# Designing a minibinder against RimM

The target was ribosome maturation factor RimM from Candidatus Berkiella cookevillensis, a protein that helps assemble the small ribosomal subunit in bacteria. The binding site lay in the strands and loops near its C-terminal end, where hydrophobic and charged side chains sit close together.

Target sequence: MKLNSPEMPAMMHSSQRATEDKSYVIIGRLGRSYGLEGWQHVQSFTHPIENIFEYKRWFILQRNEWQPMTVEHSKMHGKSWIVHLSGILQKEQAALLSNKPIAVLRSELPAPSEGEFYWSDLEGLAVVTKEGVALGTIDYLYENTGLDIMVIKDKAKERHVPFIWQETVVGVDLQSRLVTLDWDFDIN

Starting binder, 65 residues: MRLDENGKLIAEVKIPTKDGILEFNVYVTKNGFAILEMINVNEELFRKYLKEIKEATKKAIKEAQ

This is the structural model for those sequences.
Amino acid sequence: MKLNSPEMPAMMHSSQRATEDKSYVIIGRLGRSYGLEGWQHVQSFTHPIENIFEYKRWFILQRNEWQPMTVEHSKMHGKSWIVHLSGILQKEQAALLSNKPIAVLRSELPAPSEGEFYWSDLEGLAVVTKEGVALGTIDYLYENTGLDIMVIKDKAKERHVPFIWQETVVGVDLQSRLVTLDWDFDIN
Amino acid sequence: MRLDENGKLIAEVKIPTKDGILEFNVYVTKNGFAILEMINVNEELFRKYLKEIKEATKKAIKEAQ
């Protein structure tokens, strides 16, 4: 089971500099105006590229502030996308937005699929084995060859456990903040 | 990720399978916990060969004791 956080759009690391609270995630950039009626090109950083249009409200960075903009229409044009933003009626208005970053709120990111969890939602959760043995809490995660590895700490004790839904991780309860493992690689 | 600072390398494990030779390193922490560092084992291979990986890891730990 893959967490979406490390595989979020590649521009995420460069975009968070626009706000100190890290509540915005950059997902693209506006391009040149297209036509006379307020359309403009979009450079999407999402994977796949068209996922940027699953968000109907974008935030555009203007004068160091994220300003909300509603997406009215989008259209494939050649090998790129163009967009019509609400209130942008003329070429000159669209041109003022050229090269501006496009963001969404972190809270608006897609809900993970069954068995997938954001790393940030797993950090801090208590960990027990299916036999009820407490192992500590998840301190952080890292990736190794496409596997997500949980670092679970209990005071000075540290375990590194692959996060594999329904194999090594048999339960995650975000409400009670508990992860249940099927893992028995302890030497003692 | 700095596995050599978190534990001691005790084995370089290779498991022949019909999908190739699975390779991973086994480290053991000071508290006696195994850490697996995958060389070429992704999630799909880990799921498919979990039993073999567990058995080879336990054997490697036993032999290092």
């Amino acid at each position: 089971m893959k967490l979406n956080s490390p595989e979020m759009p590649a521009m995420m690391h460069s975009s968070q500099r626009a706000t100190e609270d890290k509540s915005y995630v950059i997902i693209g950039r506006l391009g040149r105006s297209y036509g006379l009626e307020g359309w403009q090109h979009v450079q999407s950083f999402t994977h796949p590229i068209e996922n940027i249009f699953e968000y109907k409200r974008w935030f555009i960075l203007q004068r160091n502030e994220w300003q909300p903009m509603t997406v009215e229409h989008s259209k494939m044009h050649g090998k790129s996308w163009i967009v019509h933003l609400s209130g942008i009626l003329q070429k000159e208005q669209a041109a003022l937005l050229s090269n501006k970053p496009i963001a969404v709120l972190r809270s608006e990111l897609p809900a993970p699929s069954e068995g997938e969890f954001y790393w940030s939602d797993l950090e801090g959760l208590a960990v027990v084995t299916k036999e009820g043995v407490a192992l500590g809490t998840i301190d952080y995660l890292y990736e190794n060859t496409g596997l997500d590895i949980m670092v679970i700490k209990d005071k000075a004790k540290e375990r590194h456990v692959p996060f594999i839904w329904q194999e090594t991780v048999v339960g995650v309860d975000l409400q009670s903040r508990l992860v249940t493992l099927d893992w028995d690689f302890d030497i003692n | 990720m700095r596995l050599d600072e978190n534990g001691k390398l005790i084995a370089e494990v290779k498991i022949p399978t019909k999908d190739g030779i699975l390779e991973f390193n086994v480290y053991v922490t000071k508290n006696g916990f195994a850490i697996l560092e995958m060389i070429n084992v992704n999630e799909e291979l880990f799921r498919k060969y979990l039993k073999e990986i567990k058995e080879a890891t336990k054997k490697a730990i036993k032999e290092a004791q």

The starting binder met the target mainly through its third strand and its helix. The strand ran past target N144, K157, R159 and H160, while the helix lay against target L147, P162, I164 and the tail from W183 to I187. Below, residues numbered 65 or lower belong to the binder, and those numbered 140 or higher to the target.

All structures and outcomes here are predictions from a structural model, plausible but never checked by experiment. Each candidate was made from the current lead, at first the starting design, and compared with it.

## The binder strand and the target's tail

G32F/F33W was predicted to be tolerated, ranking about level with the starting design. At the beginning of the third strand, G32 had formed a backbone hydrogen bond with target I187, and F32 packed against that residue instead. W33 kept the phenylalanine's contacts with target K157, R159 and D186. The new packing may have offset the lost bond, but with no net gain the pair was not kept.

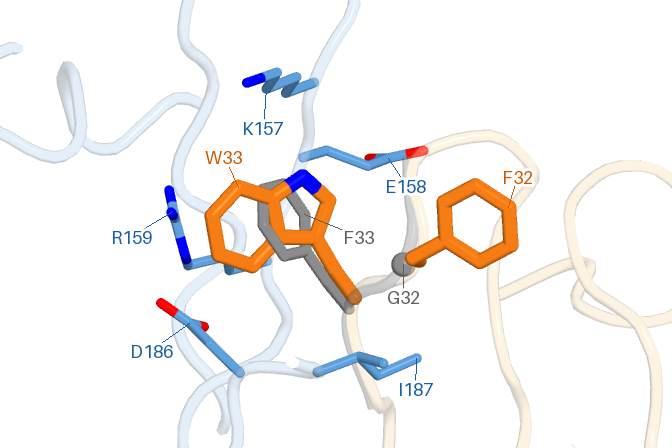
The G32F/F33W swaps near target K157, R159, D186 and I187, with old side chains in gray, new ones in orange and target residues in blue. Here and below, any dashes link polar atoms that lie close in one sampled model; the discussion ignores those that don't recur across predictions.

I61V also left the ranking essentially unchanged. Near the end of the helix, the shorter valine still reached target I187, although binder V28 lost its contact with that residue. Either branched hydrophobic side chain seemed adequate here, and the starting design remained the current lead.

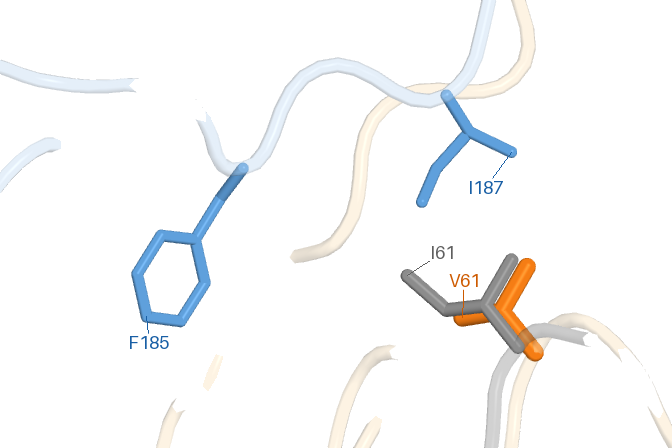
The I61V swap beside target F185 and I187.

## The helix face and its neighboring strand

R47Y came out far behind in the prediction. In the helix, R47 had lain against target I164 and hydrogen-bonded to the backbone of W165. With tyrosine, the model could not place the binder reliably. A rigid ring probably could not reproduce the reach and hydrogen bonding of arginine's flexible chain and charged tip.

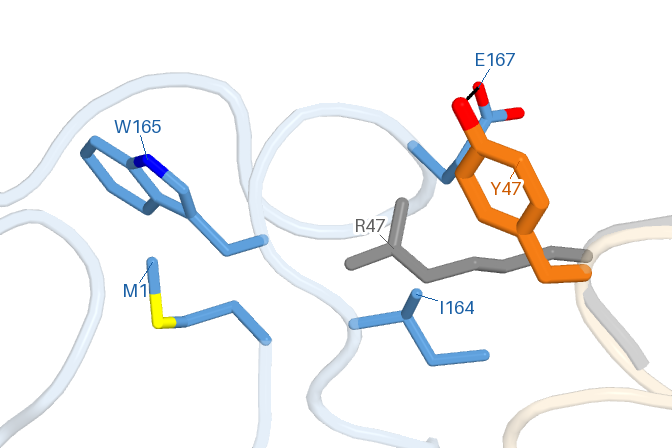
The R47Y swap near target I164, W165 and E167.

E37N/F46Y ranked worse. Strand position 37 only grazed target N144 with either side chain, while neighboring M38 gained packing there. In the helix, F46 had nestled among target L147, P162, I164 and W183, but Y46 touched only P162 and I164. An added hydroxyl may suit these hydrophobic surroundings poorly, though neither swap was tried alone.

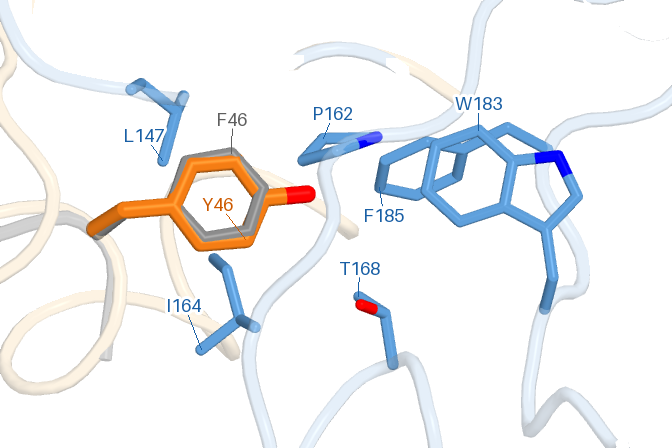
The F46Y swap among target L147, P162, I164 and W183.

F33Y/F46V was predicted to be severely damaging. No dependable binding arrangement emerged, so the new contacts could not be read. Valine would fill much less of the space F46 had occupied, and tyrosine added a hydroxyl to the ring lying against target K157, R159 and D186. Either change could have been responsible.

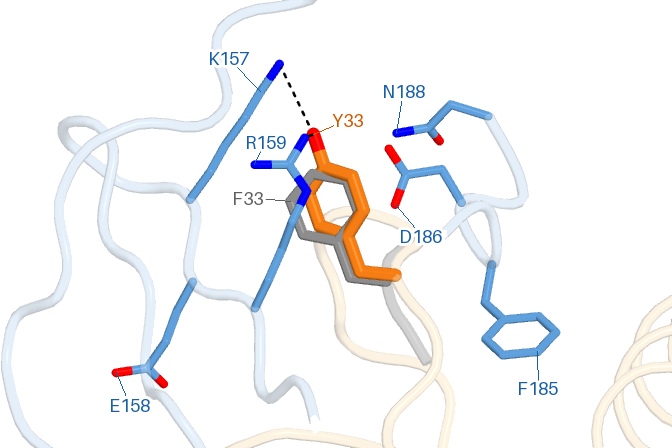
The F33Y swap of F33Y/F46V, near target K157, R159 and D186.

F33Y/V41E was likewise far inferior by the score, and its placement was again uncertain. Loop residue V41 had made a backbone hydrogen bond to target T145. Glutamate has the same backbone groups, but its charge and shape might have unsettled the loop. Sharing F33Y with the previous candidate made that swap a suspect, without proving it harmful. Size alone would be a poor explanation, since the larger tryptophan had been tolerated alongside G32F.

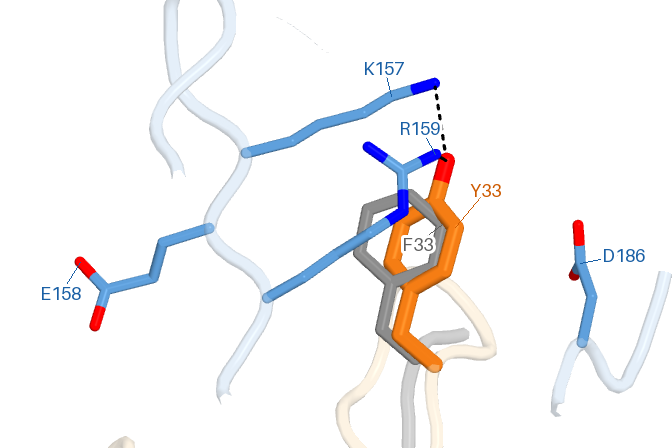
The F33Y swap of F33Y/V41E, beside target K157, E158, R159 and D186.

## The edges of the interface

N31E/I61V came out ahead in the prediction and became the current lead, with both swaps carried forward. In the loop before the third strand, N31 had packed against target K157, and E31 touched both K157 and A156. V61 again kept its contact with target I187 while V28 lost its own. Because I61V alone had been neutral, the gain probably came from N31E. A negative charge near lysine is chemically sensible, although the model showed packing rather than a salt bridge.

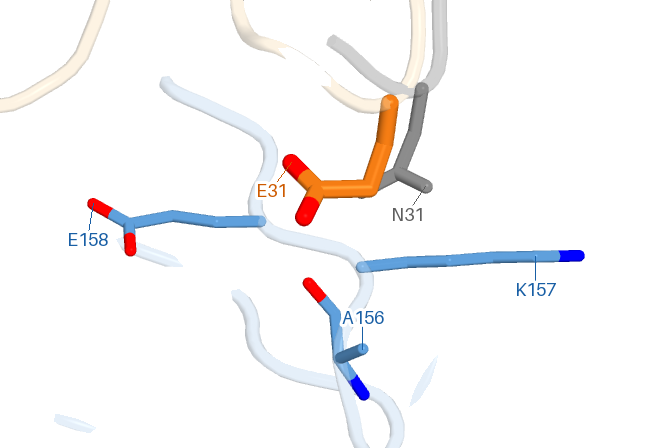
The N31E swap beside target A156, K157 and E158.

E37Y was predicted to be advantageous and joined the current lead. The glutamate had scarcely reached target N144, whereas tyrosine packed against it. A flat aromatic ring can lie against an asparagine amide, and that added contact surface probably explained the benefit of this single swap.

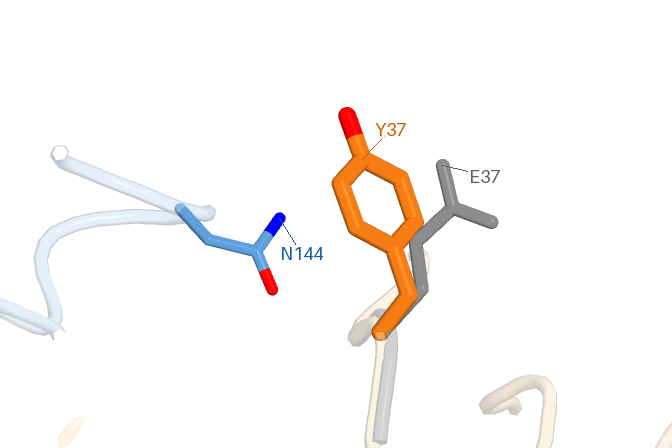
The E37Y swap next to target N144.

Q65I ranked worse and was dropped. The binder's terminal glutamine had brushed target I187, but isoleucine made no lasting contact with the target. Farther back along the helix, L50 lost the packing it had by then acquired against target F185. The helix may have shifted, though the contacts did not show why.

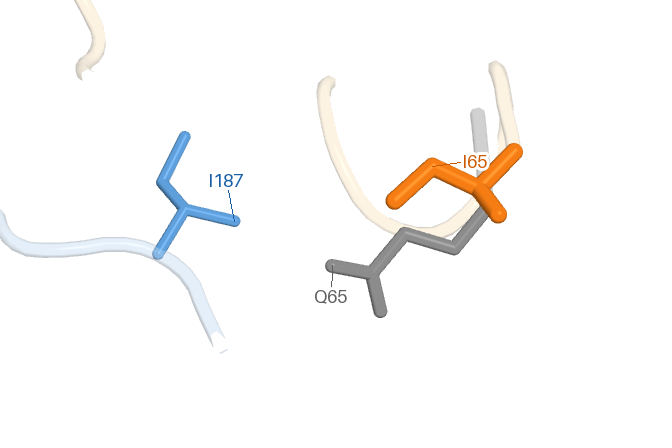
The Q65I swap near target I187.

## Around target K157 and H160

D4F/G7A was superior by the score, and both swaps entered the current lead. Loop residue D4 had made no sustained contact, whereas F4 packed against target H160, even as binder M1 lost its contact with target Y142. Position 7, in the first strand, stayed clear of the target as either glycine or alanine. Aromatic packing against histidine was the visible gain, but alanine might also have steadied the binder, so the credit belonged to the pair.

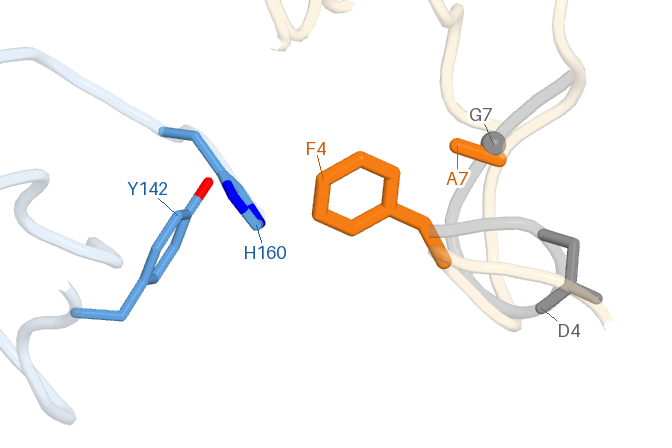
The D4F/G7A swaps, shown with target Y142 and H160.

I35V came out behind in the prediction, leaving the current lead in place. Both side chains packed against target H160 from the third strand, so the contact partners did not explain the difference. Valine has one carbon fewer and may have filled the space less snugly.

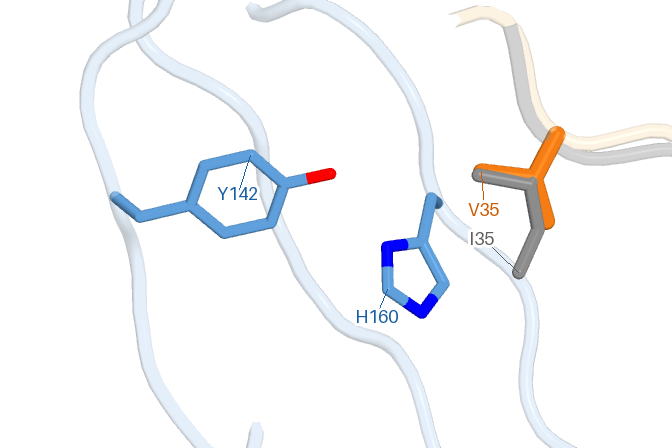
The I35V swap near target Y142 and H160.

F4D/E31K ranked far worse. Restoring aspartate removed the ring from target H160 and put a negative charge close to target E158. K31 only skimmed target A156 and K157, bringing a positive charge toward another lysine. Binder M38 also lost its packing on target N144. New contacts from binder M1 to target Y142 and H160, and a backbone hydrogen bond from binder R2 to target Y140, did not compensate. Charge repulsion at either position was a plausible cause.

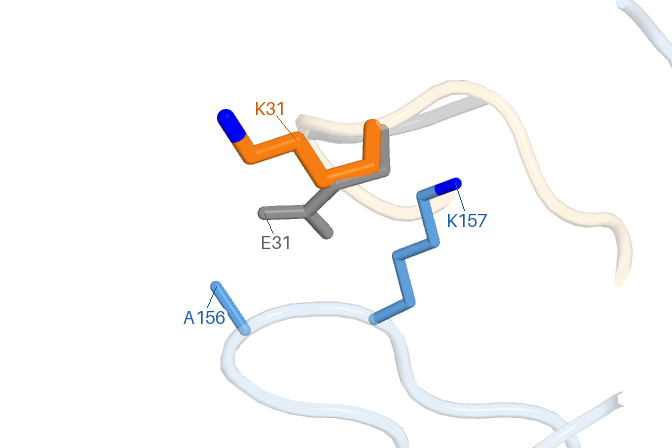
The E31K swap of F4D/E31K, beside target A156 and K157.

## Packing along the strand and helix

Y37R/R47M was predicted to be strongly damaging. R37 made only glancing contact with target N144, giving up the tyrosine's packing. M47 still lay against target I164 and E167, as arginine did in the current lead, but its side chain could not donate the hydrogen bond to the W165 backbone. Binder E43 also lost contact with target I164. Both swaps removed an interaction, and their effects could not be separated.

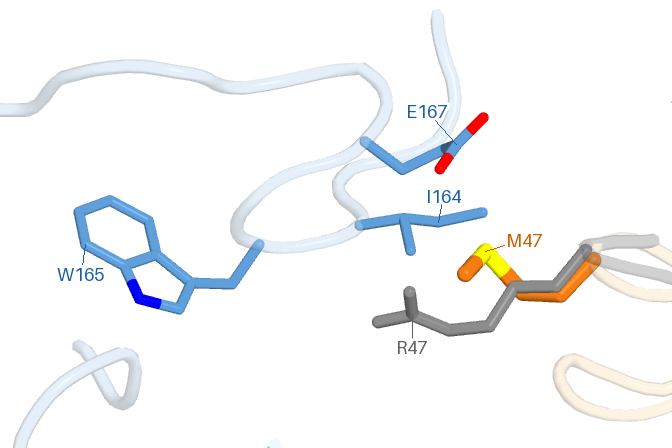
The R47M swap of Y37R/R47M, near target I164, W165 and E167.

F4Y/L50F was much inferior by the score. Y4 no longer held steady against target H160. In the helix, L50 had touched target E167 and F185, while F50 retained only F185. Both replacements were larger yet lost contacts, suggesting that shape mattered more than bulk at one or both positions.

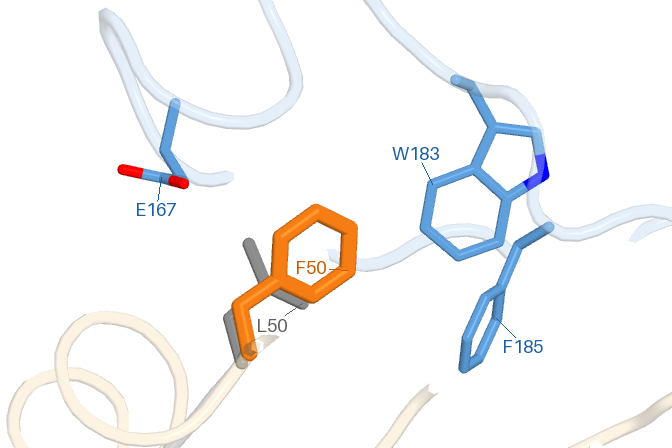
The L50F swap of F4Y/L50F, near target E167, W183 and F185.

I35T fell far behind in the prediction. The model found no reliable position for the binder once the isoleucine against target H160 was replaced. Threonine is about the size of valine but carries a hydroxyl. Together, the swaps at this position suggested that losing bulk was costly and adding polarity more so.

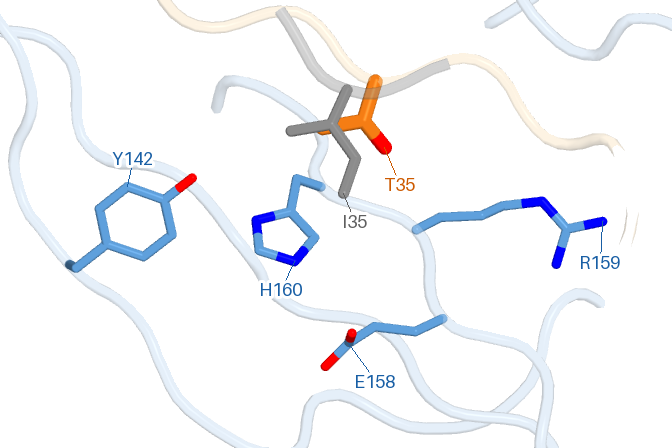
The I35T swap among target Y142, E158, R159 and H160.

I53R/T57V also ranked far worse, with no trustworthy arrangement of the complex. Helix residues I53 and T57 had both packed against target F185. Valine is close to threonine in shape, so a long, charged arginine in this hydrophobic patch seemed the likelier problem, although neither swap was isolated.

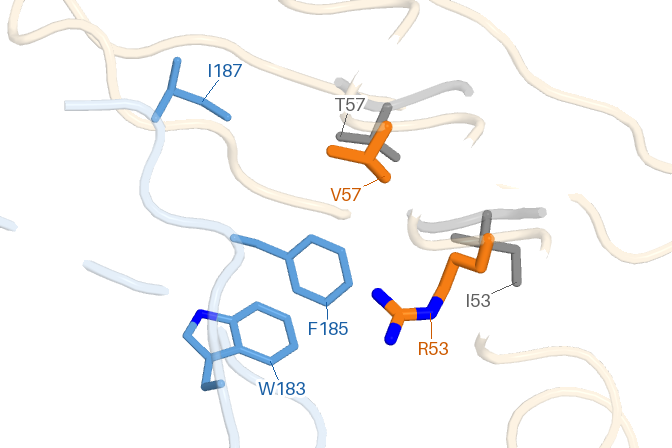
The I53R/T57V swaps near target W183, F185 and I187.

## What the predictions favor

The best design carried D4F/G7A/N31E/E37Y/I61V. It ranked far better than the start, and its interface was predicted with confidence.

Final binder sequence: MRLFENAKLIAEVKIPTKDGILEFNVYVTKEGFAILYMINVNEELFRKYLKEIKEATKKAVKEAQ

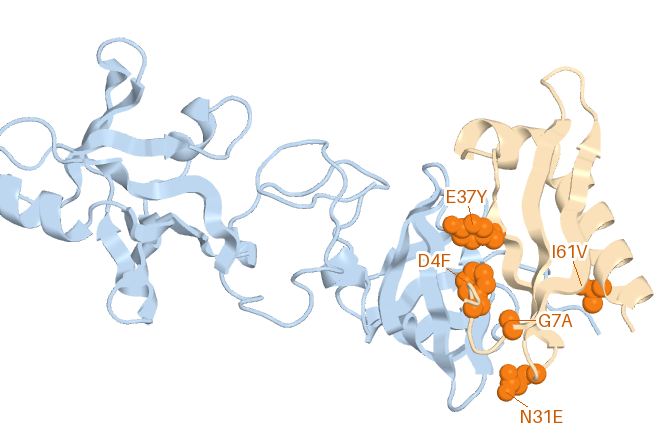
The whole final complex, with the target in pale blue, the binder in pale orange and side chains that differ from the start as orange spheres.

Along the target's strands, the predictions favored isoleucine at binder position 35 against H160, tyrosine at 37 against N144, and probably glutamate at 31 beside K157. Phenylalanine was preferred at 4, with A7, and was retained at 33 against target K157, R159 and D186. Backbone hydrogen bonds from binder M38 and V41 to target N144 and T145 completed this side.

On the helix, the predictions favored keeping F46 against target P162 and I164, and R47 bonded to the target's W165 backbone. Target F185 was covered by binder L36, L50, I53, K54 and T57, with K54 also forming a salt bridge to target D184. Either isoleucine or valine at 61 suited target I187.

The clearest things to avoid were smaller or polar residues at 35, tyrosine at 47 and isoleucine at 65. Evidence from paired swaps also argued, less firmly, against tyrosine at 4, 33 or 46, like charges beside target K157 and E158, and extra bulk or charge against target F185.